Redesigning a minibinder against L-2-amino-thiazoline-4-carboxylic acid hydrolase

The target was bacterial L-2-amino-thiazoline-4-carboxylic acid hydrolase.

Target sequence: MPTSILDATKIQSRIVIPIVKALEKELGRERAHHIVGEAIAQSYVAYRDKLGFEKDQHPRGEGHESGDGPAFPVEREIVEDTDKLFGQNITECAFADYFLSIGEPEIGALMTCGVDFAAEARMRPSWEFQRTQTRMQGAPFCDFRWRKTDSKT

Starting binder: DKKALIELLRRILEALAEFYKNPDGYYMDHEDRKEFREAFEEARDALERFADSDDDDDDEIIIIFLENIIIMMMLVVEVLEKYAKKLKKKKKK

This is the structural model for those sequences.
């Protein structure tokens, strides 16, 4: 049976959730979440490096099918789309729906939303990225905002 | 309880290694089998180091373990996708 990205995430979460719970018990919640979040983000960046990507590609494709991967299970509303500004609201997110339904939105964030800042820093170093709320946190939408910087550093 | 954590992590590592030995694992090509084995060995070594270390210095060791578990999990997903494609081609015949 083909594996969707959502199904893959569900399978992985059955391994990750017990690990996080065990780490919380041994190290405390803050330290456990930092360790797990960092490991997942570093692994995602390494995976994207292995697949290859075009640096600083305009973000209009994020959250939808791009390249060879399966589609992200989200719905979006584009709120700004210029050469230097892109804004989208993720109004439906099957990741958030799943992790909320099993009572694990915080670990869900570690596995999904939490990688976004590291990934964007790696893939779009000439773009500033903001997101202040997520469906995983219970907000009505995730507020993805990109702004291309004029002075590259 | 550090002992309980180590036992959980060992069981997870062994379960992933058993996937490699099952028929589904034999669909890995040579390069994927090599990558899986290397990730297993790195994770096992990290777990042994964690068992022997003090808690305050363990973050990097645990991160290494988790990164390799993630590599193994990603390779398992790739095998499942390849296997599903093979079954679809057989059905079309």
């Amino acid at each position: 049976m083909p594996t969707s990205i959502l199904d893959a995430t569900k399978i992985q979460s059955r391994i990750v959730i017990p690990i996080v719970k065990a780490l919380e018990k041994e190290l405390g919640r803050e330290r456990a979440h930092h360790i797990v979040g960092e490991a997942i983000a570093q692994s995602y960046v390494a995976y994207r490096d292995k697949l290859g990507f075009e640096k600083d590609q305009h973000p209009r494709g994020e959250g939808h099918e791009s390249g060879d991967g399966p589609a992200f299970p989200v719905e979006r509303e584009i709120v700004e789309d210029t050469d230097k500004l892109f804004g989208q609201n993720i109004t439906e997110c099957a990741f958030a729906d799943y992790f909320l339904s099993i009572g694990e939105p915080e670990i869900g964030a570690l596995m999904t939303c939490g990688v976004d800042f590291a990934a964007e820093a790696r893939m779009r170093p000439s773009w500033e990225f903001q997101r202040t709320q997520t469906r995983m946190q219970g907000a009505p939408f995730c507020d993805f905002r990109w702004r291309k910087t004029d002075s590259k550093t | 309880d550090k002992k309980a954590l180590i036992e959980l992590l060992r069981r997870i590592l062994e379960a992933l290694a058993e996937f490699y030995k099952n028929p589904d694992g034999y669909y890995m090509d040579h390069e994927d089998r090599k990558e899986f084995r290397e990730a297993f060995e790195e994770a096992r070594d990290a777990l042994e180091r964690f068992a022997d270390s003090d808690d305050d210095d363990d973050d990097e060791i645990i991160i290494i373990f988790l990164e390799n578990i993630i590599i193994m999990m990603m390779l398992v997903v790739e095998v499942l996708e390849k296997y599903a494609k093979k079954l679809k081609k057989k059905k079309k015949k």

All structures and binding outcomes here were computed, not measured.

1. The first variant tried L5I, and predicted binding held about steady. Leu5, in the binder's first helix, had rested against target Ala22, Leu23 and Glu26. Isoleucine met Glu26 and Leu27 in a shifted pose, apparently an even trade, and the starting design was kept.

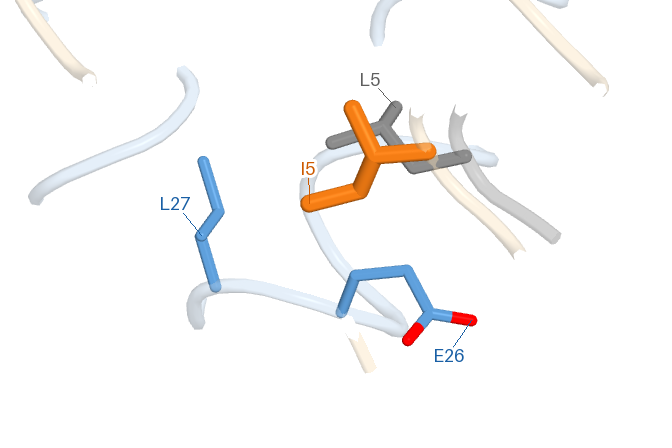
L5I beside target Glu26 and Leu27, with the old binder overlaid on the new pose, the old side chain gray, the new one orange and target residues blue. The close-ups each come from a single predicted structure, whose polar contacts are dashed; the discussion ignores those that don't recur across predictions.

2. With L5F swapped in, the binder was predicted to be far weaker. The model could not place it reliably, so its contacts were unknown. The ring may have been too bulky for a spot that accepted leucine and isoleucine.

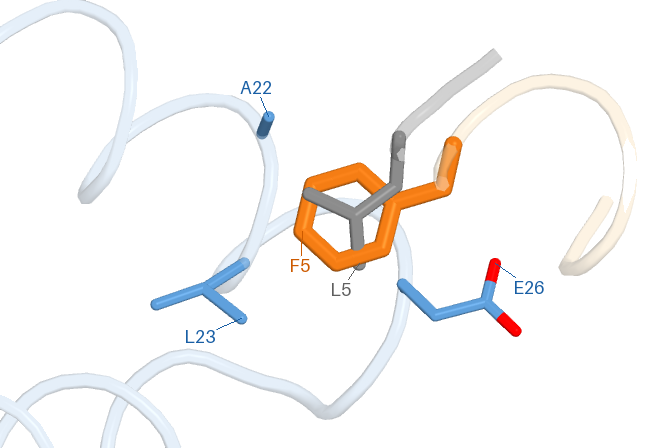
L5F overlaid on the earlier pose, with target Ala22, Leu23 and Glu26.

3. Incorporating D58F reduced predicted affinity. Asp58, in the binder's third helix, had only grazed target Arg31, whereas phenylalanine lay against target Leu27. That hydrophobic contact may not have repaid the loss of a negative charge near the arginine.

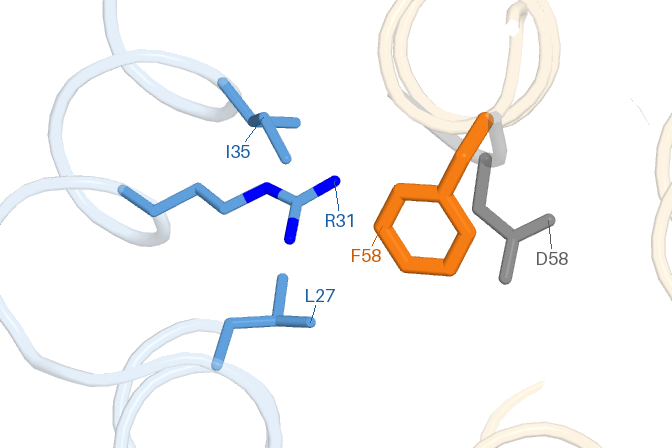
D58F with target Leu27, Arg31 and Ile35.

4. Next came E81L, and modelled binding rose. Glu81, further along the third helix, had just brushed target Thr3. Leucine settled against target Ala8 and Ile11, a nonpolar patch that presumably suited it better than a carboxylate. The pose shifted, bringing binder Val77 onto Ile11 too, at the cost of some first-helix contacts. This became the best design so far.

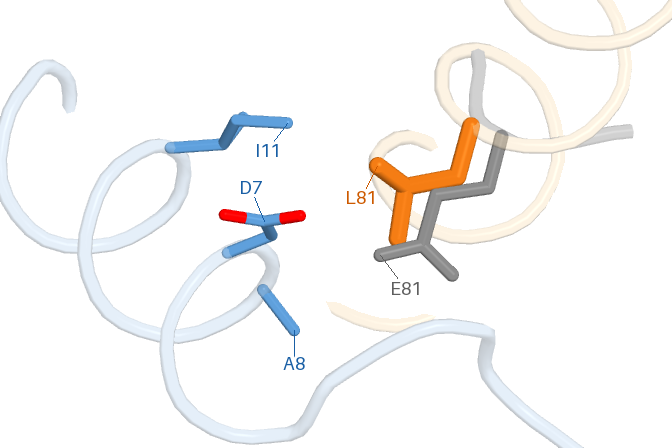
E81L with target Asp7, Ala8 and Ile11, the old binder overlaid on the new pose.

5. Swapping in I70A gave a far weaker binder in the prediction. Ile70, midway along the third helix, had covered target Ala39, Ile40 and Ser43. Alanine scarcely reached Ser43, probably leaving a hollow in the middle of the interface.

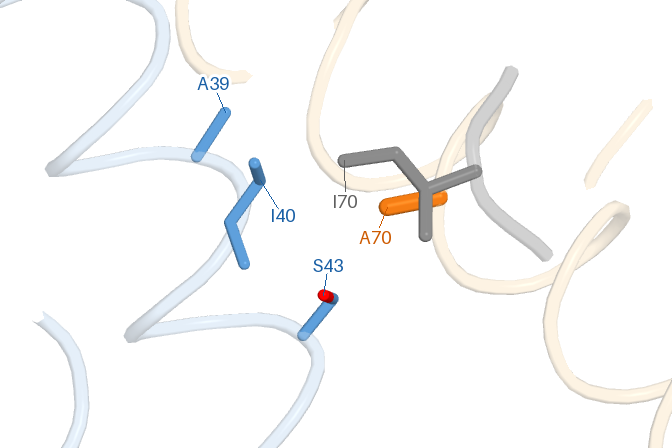
I70A with target Ala39, Ile40 and Ser43.

6. Incorporating E67K greatly boosted predicted affinity. Binder Glu67 had touched target Ala39 and Gln42 and made a backbone hydrogen bond with Ser43. Lysine lay along Gln42 and Ser43 without that bond or any salt bridge, so the contacts did not explain the gain. A positive charge may simply have been more comfortable near target Glu38. Lys67 joined Leu81 in the best design so far.

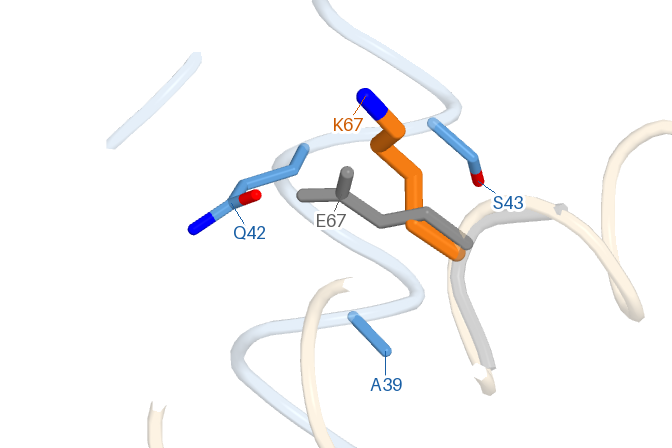
E67K with target Ala39, Gln42 and Ser43.

7. A39L and D59E were tried together, and binding dropped in the model. Binder position 39, in the second helix, made no lasting target contact with either side chain. In the third helix, Glu59 kept the aspartate's salt bridge to target Arg31 and contact with Ile35, and added a hydrogen bond to His34. The pose shifted, and neither swap could be singled out as the cause.

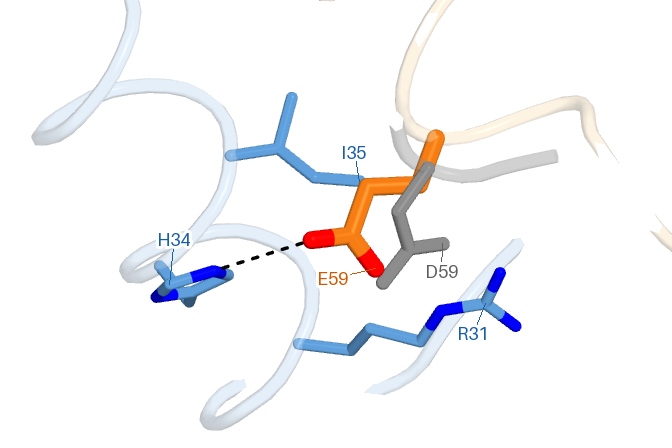
D59E with target Arg31, His34 and Ile35.

8. With L81N swapped in, the binder was predicted to be weaker. Asparagine gave up target Ala8 and Ile11 to hydrogen-bond with Thr3, and binder Val77 lost its hold on target Ile11 and Gln12. Leucine had now outdone two polar residues here, suggesting that covering the nonpolar patch mattered more than hydrogen bonding.

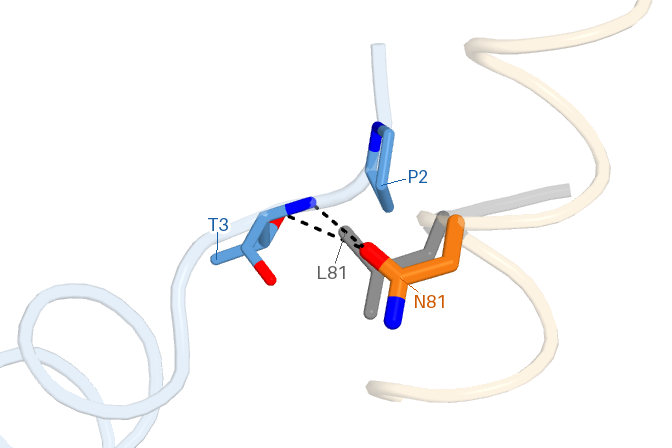
L81N with target Pro2 and Thr3, the old binder overlaid on the new pose.

9. Incorporating D59F sharply reduced predicted affinity. The ring lay against target His34 and Ile35, but the salt bridge to Arg31 was gone and the pose shifted. The lost charge pair probably mattered, though charge alone had not sufficed in the Glu59 variant.

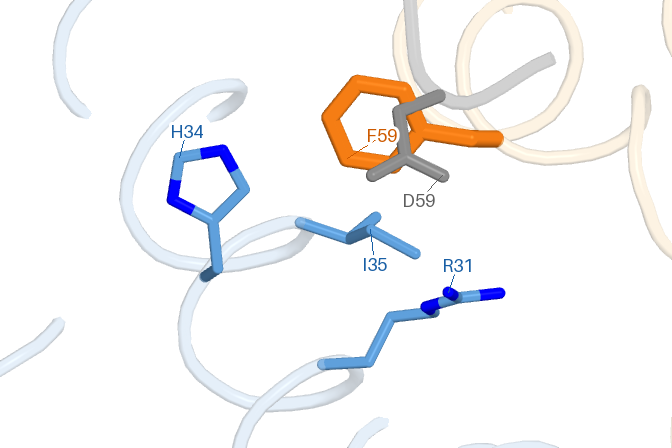
D59F with target Arg31, His34 and Ile35.

10. L8I was tried in the first helix, and modelled binding held about steady. Binder Leu8 had touched target Ala22 and Leu23, while isoleucine touched Ala22 and Glu26. Either shape seemed acceptable, and leucine stayed.

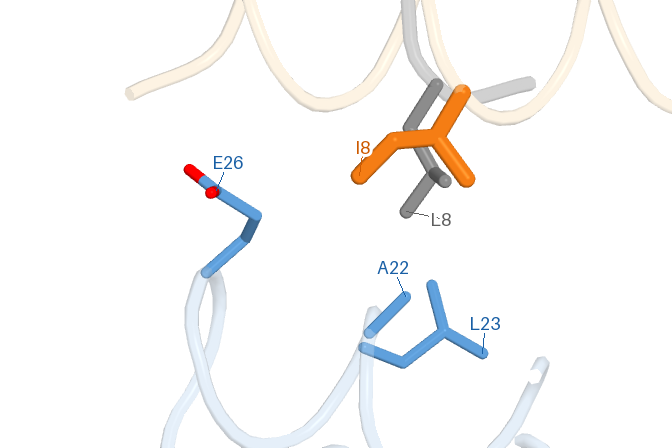
L8I with target Ala22, Leu23 and Glu26.

11. Swapping in L9Y and I70V left a far weaker binder in the prediction. Binder Leu9 had no persistent target contact, whereas tyrosine reached target Leu23. Val70 kept target Ser43 but lost Ala39 and Ile40. That echoed the alanine variant and made the shorter side chain a plausible cause, although tyrosine could have contributed.

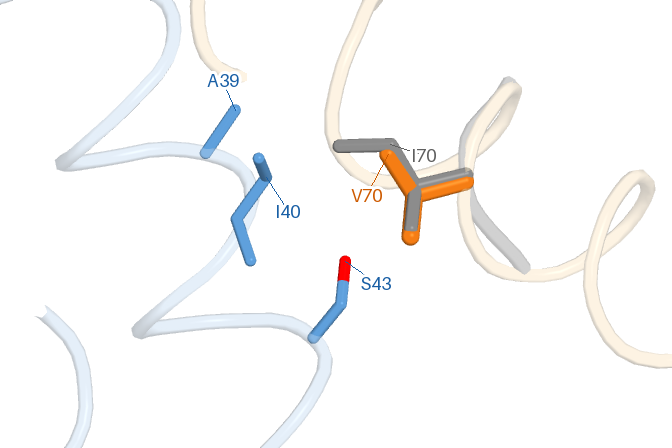
I70V with target Ala39, Ile40 and Ser43.

12. Incorporating I12F reduced predicted affinity. Binder Ile12, in the first helix, had touched only target Ile19, and phenylalanine added Ile15 and Pro18. However, binder Val77 lost target Gln12 and binder Leu81 lost target Ile11, so the ring may have eased the third helix away.

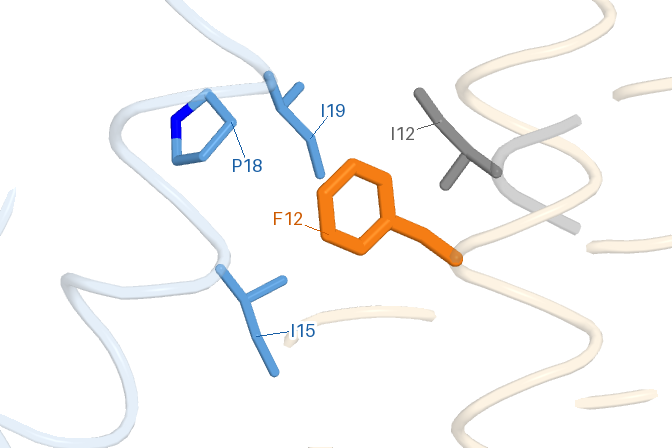
I12F with target Ile15, Pro18 and Ile19.

13. D1S and M73L were tried together, and binding rose in the model. At the binder's N-terminus, Asp1 had hardly met target Glu26, whereas Ser1 made a backbone hydrogen bond with it. In the third helix, Leu73 kept methionine's contacts with target Gln12 and Ile15 but not Val16. Relief of charge repulsion or a less flexible side chain could have helped, but neither swap was tested alone. Both entered the best design so far.

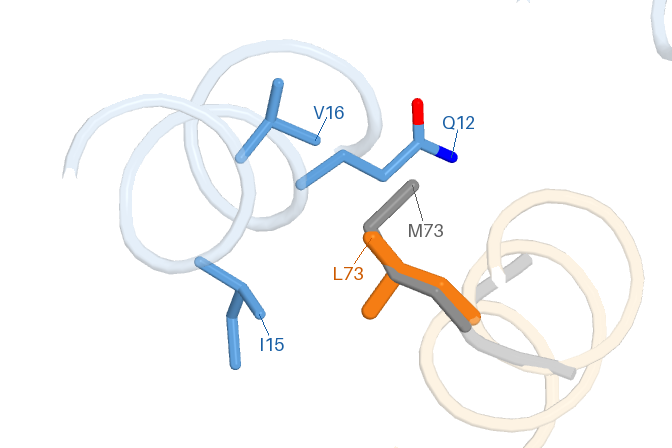
M73L with target Gln12, Ile15 and Val16.

14. With I71M swapped in, the binder was predicted to bind about as well as the best design so far. Both side chains at this third-helix position leaned on target Ser43, so the extra length seemed to offer little, and isoleucine stayed.

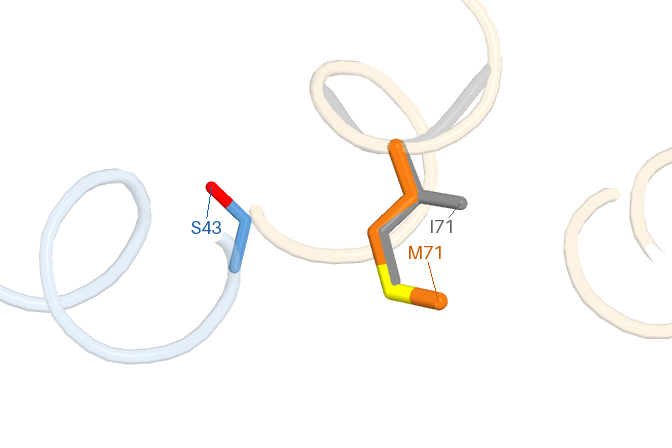
I71M with target Ser43.

15. Incorporating L8I in the updated binder again left predicted affinity essentially unaltered. Leucine and isoleucine both touched target Ala22, consistent with the earlier tolerance, and the swap was not kept.

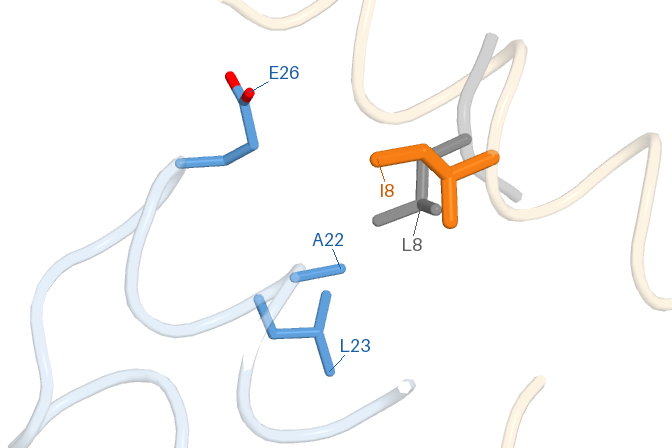
L8I with target Ala22, Leu23 and Glu26.

16. D59E was tried with L80Q, and modelled binding dropped. Binder position 80, in the third helix, had no regular target contact before or after. Glu59 retained the salt bridge to target Arg31 and the contact with Ile35, but no longer nestled against the arginine as aspartate had. Either swap could have been responsible.

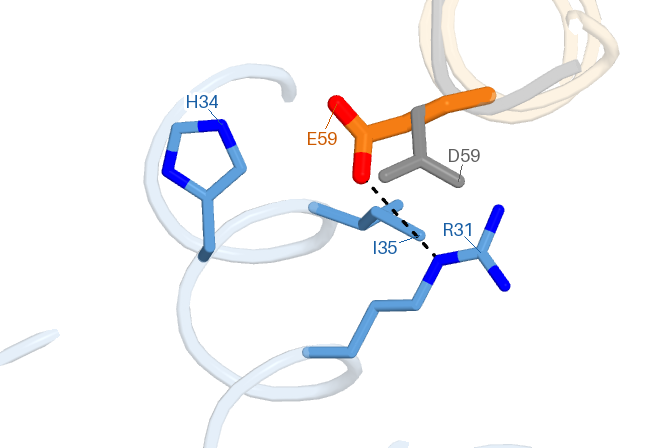
D59E with target Arg31, His34 and Ile35.

17. Swapping in D59E with I71M gave a weaker predicted binder. Met71 reached target Ala46 as well as Ser43, while Glu59 again kept the salt bridge but lost the close fit against target Arg31. Since I71M alone had been neutral, glutamate was the likelier cause, perhaps because it was too long for this site.

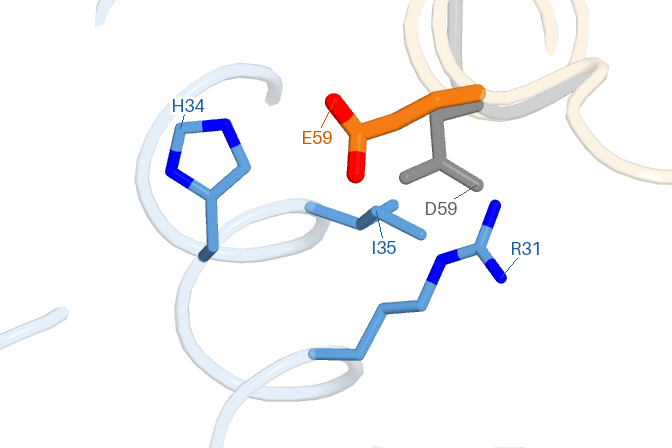
D59E with target Arg31, His34 and Ile35.

The best design overall came from variant 13 and carried D1S, E67K, M73L and E81L. It was predicted to bind far better than the starting binder, with a confidently modelled interface.

Final binder: SKKALIELLRRILEALAEFYKNPDGYYMDHEDRKEFREAFEEARDALERFADSDDDDDDEIIIIFLKNIIIMLMLVVEVLLKYAKKLKKKKKK

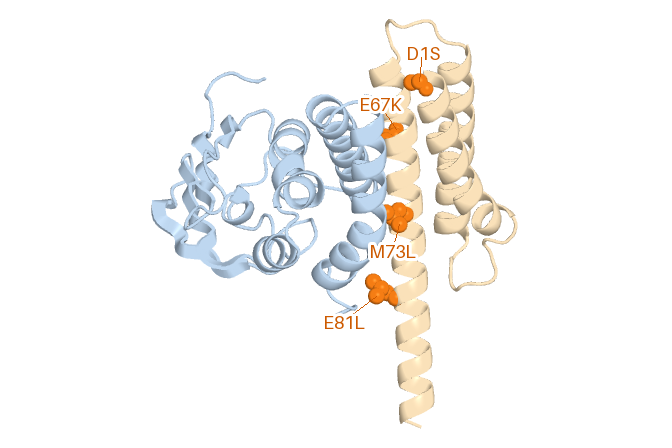
The final complex, with the target pale blue, the binder pale orange and side chains that differ from the start as orange spheres.

The predictions favored an interface carried mainly by the binder's third helix. It needed aspartate at 59 against target Arg31, a full-sized isoleucine at 70 over target Ile40 and Ser43, and leucine at 81 on target Ala8 and Ile11. Lysine was much preferred to glutamate at 67, beside target Gln42 and Ser43, and Ser1 and Leu73 were favored as a pair. In the first helix, medium aliphatic side chains suited positions 5, 8 and 12, facing the target from Ile19 to Leu27.

Other modelled contacts went untested, including binder Ile62 and Ile63 on target Ile35, binder Met74 on target Tyr47, binder Val77 on target Ile11, and salt bridges from binder Asp32 and Glu35 to target Lys50.

The predictions argued against phenylalanine at binder positions 5, 12, 58 and 59, a smaller residue at 70, polar residues at 81 and probably glutamate at 59. An added contact or hydrogen bond often accompanied weaker predicted binding when it came at the expense of an existing fit.